Engineer: The target is a Suppressor of fused-like domain-containing protein from Actinomycetes: MVKRPPLPETRPLVSRFLAARLGGECSTRAYYDEREDHAVAVVEALGSPETPLSTFSTASLHAHENRLEGEDRLEGEDIRVELLMTVLSSHDYAGNVVATAAFNIMKSGWLAAPGVVFPDAVREYSATSTTPHVMWTEPFVFDDLSTASVEGVTQDIHWLQAVPLTTREVEFLRAEGYDALTARLEAGDAPYFDLARESTV

The starting nanobody, numbered sequentially along its chain, is: EVQLLESGGGEVQPGGSLRLSCAASGFSYDTYISSWYRQAPGKQREWVSVILSPRIISYAESVKGRFTISRDNAKNTLYLQMSSLRAEDTAVYYCAKLEVEGGDKELYWGQGTLVTVKP

Predicted starting complex, target first:
Amino acid sequence: MVKRPPLPETRPLVSRFLAARLGGECSTRAYYDEREDHAVAVVEALGSPETPLSTFSTASLHAHENRLEGEDRLEGEDIRVELLMTVLSSHDYAGNVVATAAFNIMKSGWLAAPGVVFPDAVREYSATSTTPHVMWTEPFVFDDLSTASVEGVTQDIHWLQAVPLTTREVEFLRAEGYDALTARLEAGDAPYFDLARESTV
Amino acid sequence: EVQLLESGGGEVQPGGSLRLSCAASGFSYDTYISSWYRQAPGKQREWVSVILSPRIISYAESVKGRFTISRDNAKNTLYLQMSSLRAEDTAVYYCAKLEVEGGDKELYWGQGTLVTVKP
Repeated sequence: MVKRPPLPETRPLVSRFLAARLGGECSTRAYYDEREDHAVAVVEALGSPETPLSTFSTASLHAHENRLEGEDRLEGEDIRVELLMTVLSSHDYAGNVVATAAFNIMKSGWLAAPGVVFPDAVREYSATSTTPHVMWTEPFVFDDLSTASVEGVTQDIHWLQAVPLTTREVEFLRAEGYDALTARLEAGDAPYFDLARESTV
Repeated sequence: EVQLLESGGGEVQPGGSLRLSCAASGFSYDTYISSWYRQAPGKQREWVSVILSPRIISYAESVKGRFTISRDNAKNTLYLQMSSLRAEDTAVYYCAKLEVEGGDKELYWGQGTLVTVKP
């Protein structure tokens, strides 16, 4: 008989850490993949950092490897991440976006790191979004979430923030690089939280 | 074509220091995912350090506090500053760069540079 997978014992420690820093009204929700072989906890902070925004962060992904290598992976690598997304509160599917991204890491060995794109991560949950893709970045909404030592958790945890991108922006990233794209987004004051925004390129 | 060229290896006394460099070129877009590995004679290659960004850096426990990874994006060059060197640090050191697009990953290796710490 197969039962739902448990969340890691360290999950409440990370959820508490997040609640102290995200603000807003926090609650935690467990997401399961289709076969219920895997689970990830997501803290949902309504009104974070401020209304009309909401922030969604995984709180249990740190218990799994963020696989840095391809098929020739060598033992010893150990980067632990959590995924963060801040959106207009009307984009209430953002919890699903971060949960599915986490399952790609846990199940399929995807790597999340600054400059890496998870294609169609938003499109899976919103066909009308103009920013169907997610690029990961170092956090810029919450200063104290970049790299953290959470009491009771052995490894440091690195938060990565989702930046929804248009397809043209992904093409620009491939052609010009991460620094060039982030400079364009910053210069254009791109509303990272608006999944219906115009392209900066 | 991805190319990685290590330099800076050599012989050093215990407690000494070395700085390794790795010049990189040929990537399809700039990512910050670069790492160092090492392989001692007769041993499996082992991970030493990785840099995902200026603030996201990790080290193998055996080198933590003694080695520092860094990168100069303008020169597209990865560094490993090694201090307090010990005999067990003797190895061929390899830089590696990870190219990532979606779920696809490809790891590129340099030729290696030998570091010898005399007994």

Analyst: All structures and outcomes here are computed predictions, not measurements.

Engineer: What does Y32->F + V100->L do to the nanobody?

Analyst: Y32 in CDR1 rests on target Y178, and V100 in CDR3 on target V116. Predicted affinity is lower, so the starting sequence remains the working design. L100 adds target L111, but F32 has no stable contact. The missing hydroxyl may matter, though neither mutation is isolated.

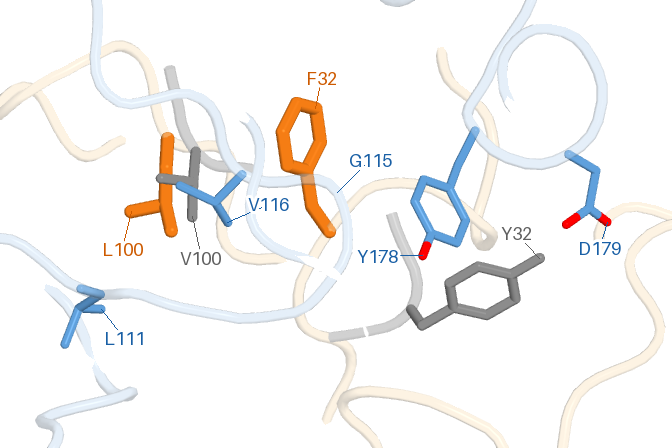
Y32->F + V100->L near target L111, V116 and Y178, with old side chains gray, new ones orange and target residues blue. Here and below, any dashes link polar atoms that lie close in one sampled model; the text counts only contacts that most of the models share.

Engineer: How about S53->N + I56->H in CDR2?

Analyst: Both touch target P114; S53 also hydrogen-bonds to target E138, and I56 meets target H158. This design has lower predicted affinity and is dropped. The binder shifts, and although H56 hydrogen-bonds to H158, N53 loses the E138 bond. This patch may prefer a small hydroxyl beside a hydrophobic side chain.

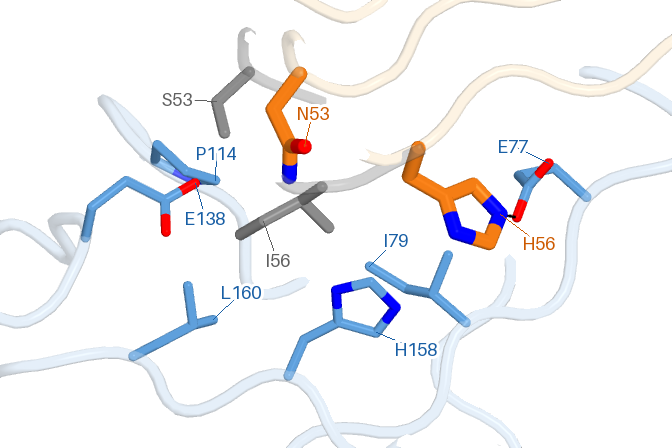
S53->N + I56->H beside target P114, E138 and H158.

Engineer: And R55->K?

Analyst: R55 in CDR2 lies against target E138 and makes a backbone hydrogen bond to target T147. Predicted affinity is about the same, so arginine stays. Lysine loses that bond but keeps the positive charge and E138 contact, which may suffice.

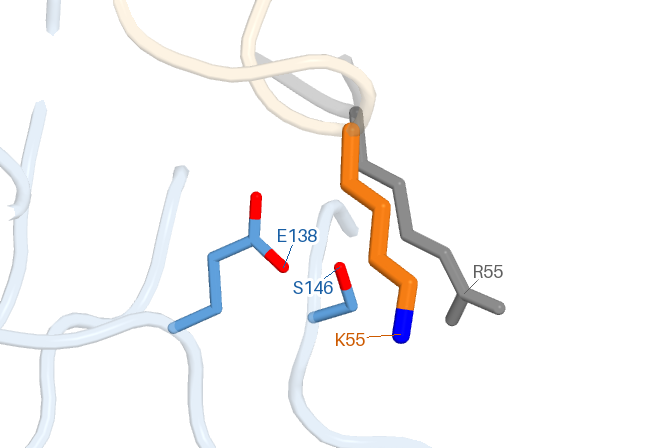
R55->K near target E138 and S146.

Engineer: What about R55->H + G103->L?

Analyst: R55 has those same contacts, while G103 in CDR3 grazes target W110. There is little change in predicted affinity, and neither is kept. H55 hydrogen-bonds to E138 and L103 packs against W110, perhaps offset by binder K105 losing its bond to the backbone of target R67.

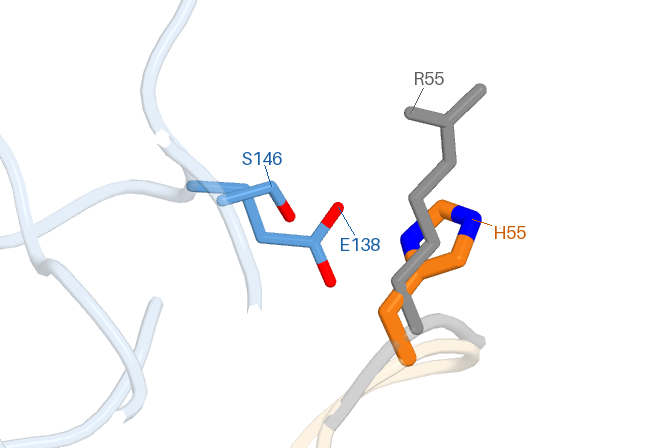
R55->H near target E138 and S146.

Engineer: What happens with D30->G?

Analyst: D30 in CDR1 sits near target D179, another negative charge. Predicted affinity is higher, and this becomes the working design. G30 only brushes target L173 and R174, but binder Y29 gains target A175 and E176, and binder T31 bonds to the backbone of target G115. Relief of charge repulsion probably lets the loop settle.

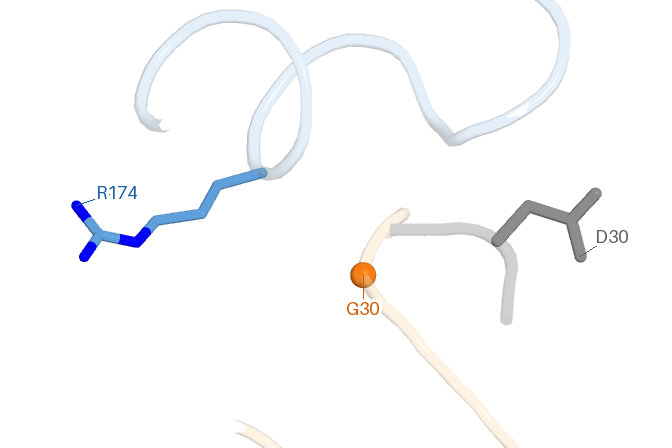
D30->G near target R174, with the old binder laid onto the new pose.

Engineer: From there, E101->Q + G102->M?

Analyst: In CDR3, E101 forms a salt bridge with target R174, and G102 bonds backbone to backbone with target V117. Predicted affinity is far lower, so both are discarded. The two interactions disappear, leaving M102 against target P119. Glutamine lacks the charge, and methionine may disrupt the backbone pairing.

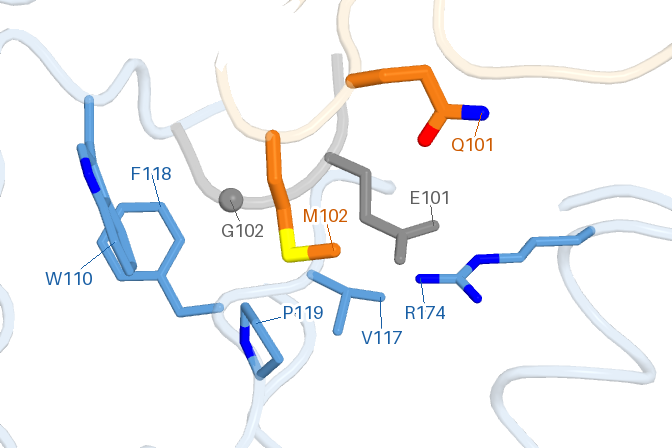
E101->Q + G102->M around target V117, P119 and R174.

Engineer: How does V100->F + L107->F fare?

Analyst: V100 now contacts target L111 and V116, while L107, also in CDR3, skims target E69. The pair gives lower predicted affinity and is set aside. F100 adds target L68, and F107 meets target E69 and G70, but binder T31 loses its G115 bond. Extra bulk in CDR3 may disturb CDR1.

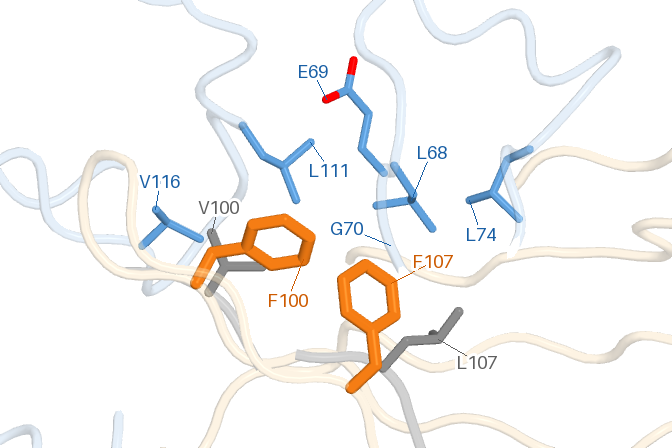
V100->F + L107->F among target L68, E69, G70, L111 and V116.

Engineer: And T31->S + G102->Y?

Analyst: T31 bonds to target G115 and packs against it and V116; G102 pairs with target V117. Predicted affinity is much lower, leaving the working design unchanged. S31 makes only faint contact. Y102 reaches target P119 and hydrogen-bonds to target R174, but apparently these cannot replace the lost bonds to the target's backbone.

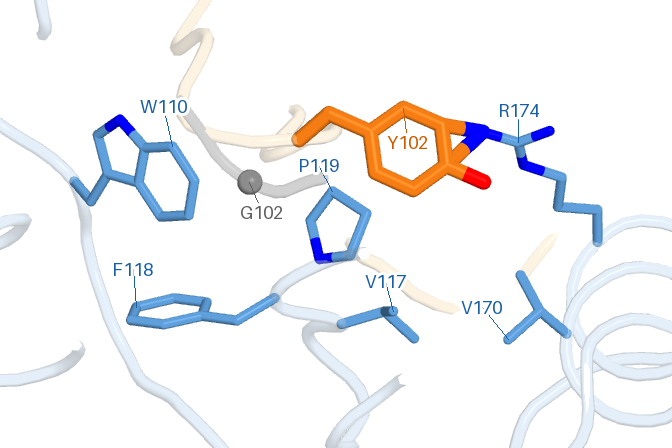
G102->Y near target V117, P119 and R174.

Engineer: What about I56->V + G103->A?

Analyst: I56 contacts target P114, E138 and H158, and G103 hardly reaches target W110. The design is rejected, with far lower predicted affinity. V56 trades P114 and E138 for target I79, while A103 rests on W110. Valine may underfill its site, or alanine may restrict the loop; the contacts don't readily explain so large a drop.

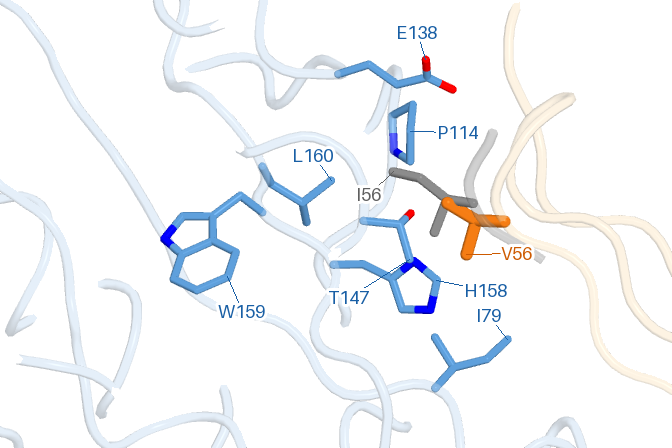
I56->V among target I79, P114, E138 and H158.

Engineer: What does R55->Y + I56->F give?

Analyst: In the working design, R55 forms a salt bridge with target E138, and I56 sits as before. Predicted affinity comes out far lower, so neither carries forward. Y55 touches E138 without the charge pairing, and F56 contacts target I79, V81 and H158. Every replacement tried at 56 loses target P114, suggesting that isoleucine's shape matters, though each comes with another mutation.

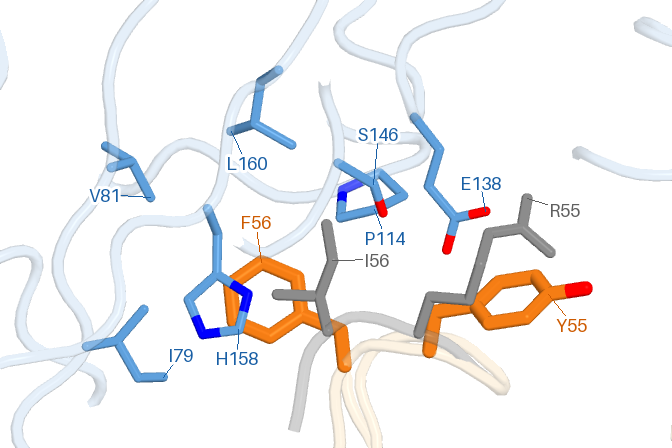
R55->Y + I56->F near target I79, V81, P114, E138 and H158.

Engineer: And L52->Y?

Analyst: L52 in CDR2 lies on target I79, A113 and P114. Predicted affinity is essentially unchanged, so the working design stands. The binder shifts, and tyrosine keeps only I79. The contacts don't explain why those losses are tolerated.

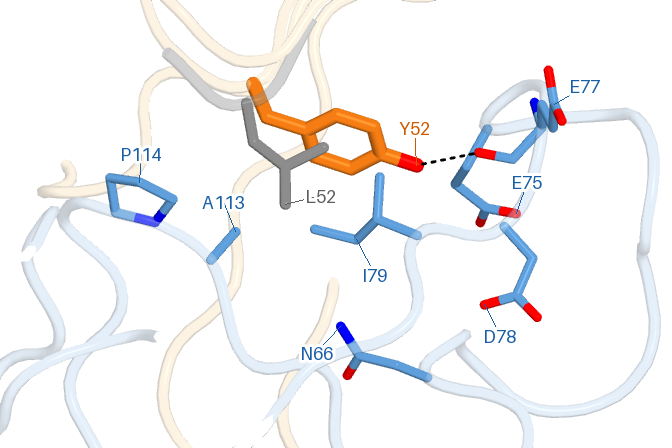
L52->Y beside target I79, A113 and P114.

Engineer: What about L52->Y + L107->W?

Analyst: L52 starts on that same patch, with L107 just reaching target E69. Together the mutations give higher predicted affinity, and both join the working design. Y52 contacts target L68, I79 and A113, while W107 covers target L68 and E69. Since Y52 alone is neutral, tryptophan's broad ring probably supplies the gain, possibly in cooperation with the tyrosine.

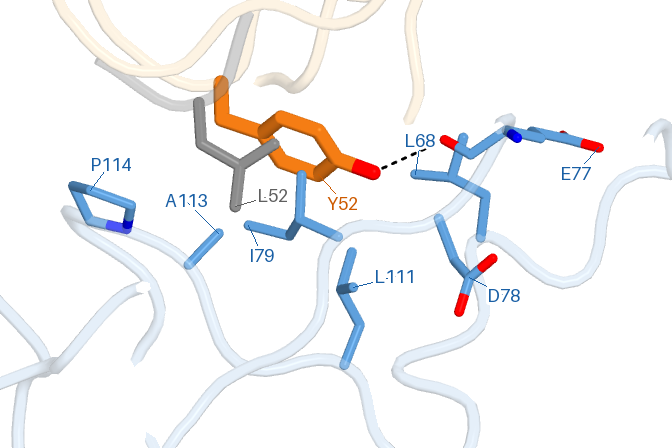
L52->Y among target L68, I79 and A113.

Engineer: How does I33->W + V100->G turn out?

Analyst: I33 in CDR1 touches target L111, and V100 touches target L111 and V116. Predicted affinity is far lower, and the pair is dropped. W33 adds target L68, but G100 has no lasting contact, and the binder shifts, taking I56 off target I79 and P114. Crowding at 33, a cavity at 100, or both may be responsible.

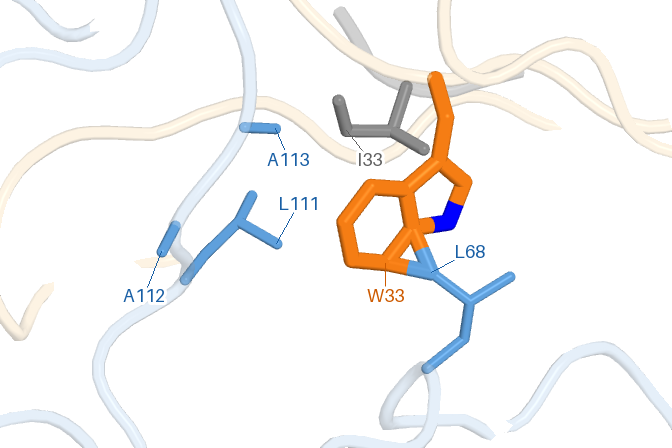
I33->W near target L68, L111 and A113.

Engineer: And T31->N + S58->K?

Analyst: T31 holds its bond to target G115 and touches target V116, while S58 in CDR2 grazes target E77, D78 and I79. Predicted affinity is higher, making this the working design. N31 keeps only packing against G115. K58 lies along I79 and hydrogen-bonds to the backbones of target G76 and D78, and binder Y32 gains contacts with target Y178 and D179. Lysine's reach to backbone carbonyls plausibly helps, but the two mutations' effects aren't separated.

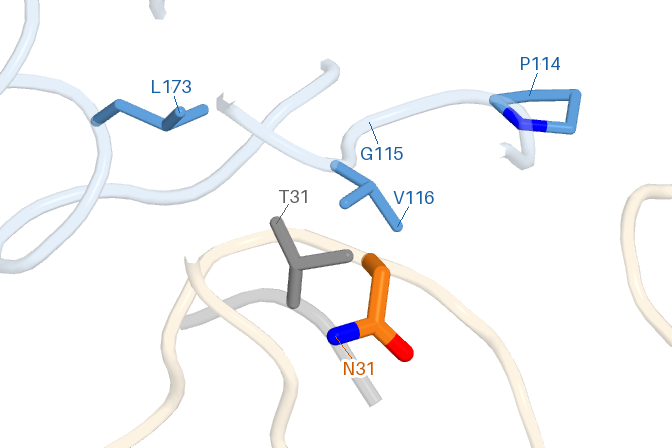
T31->N beside target G115 and V116.

Engineer: What does G30->S do?

Analyst: G30 lightly touches target G115, L173, G177 and Y178. Predicted affinity holds about level, so glycine stays. Serine rests against L173, suggesting that a small, uncharged residue is enough here.

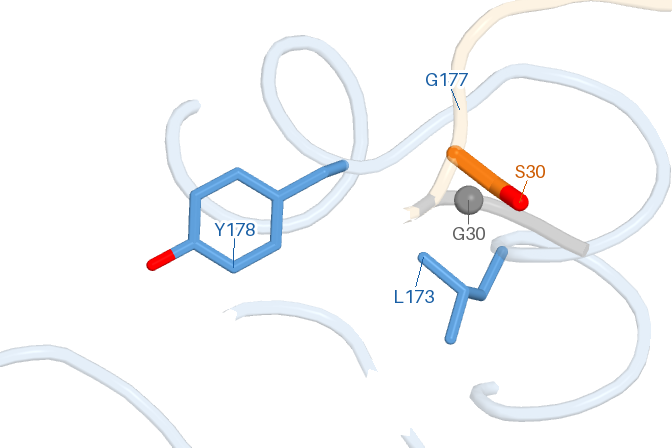
G30->S near target L173, G177 and Y178.

Engineer: Which design is best overall?

Analyst: The one carrying D30->G + T31->N + L52->Y + S58->K + L107->W. Its interface is confidently modelled, and its predicted affinity is far higher than the starting nanobody's. Its sequence is: EVQLLESGGGEVQPGGSLRLSCAASGFSYGNYISSWYRQAPGKQREWVSVIYSPRIIKYAESVKGRFTISRDNAKNTLYLQMSSLRAEDTAVYYCAKLEVEGGDKEWYWGQGTLVTVKP

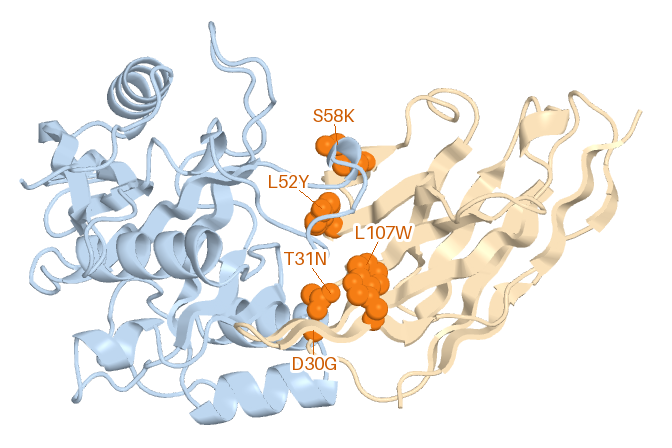
The final complex, with the target pale blue, the binder pale orange and side chains that differ from the start as orange spheres.

Engineer: What does this target want from a binder?

Analyst: The predictions favor fitted hydrophobic contacts: binder Y52 and W107 around target L68, I56 between target P114 and H158, and V100 on target L111 and V116. Around these, they favor salt bridges from binder E101 to target R174 and from R55 to target E138, although 55 tolerates lysine or histidine in the starting design. Hydrogen bonds complete the interface, from binder S53 to target E138, Y32 to target D179, and K58 and G102 to the target's backbone. Position 30 does best small and uncharged.

They disfavor an acidic residue at binder position 30, near target D179. With less certainty, because the mutations come in pairs, they also disfavor bulk at binder G102 and resizing I56 or V100. New contacts often fail to raise predicted affinity when existing hydrogen bonds or salt bridges are lost along the way.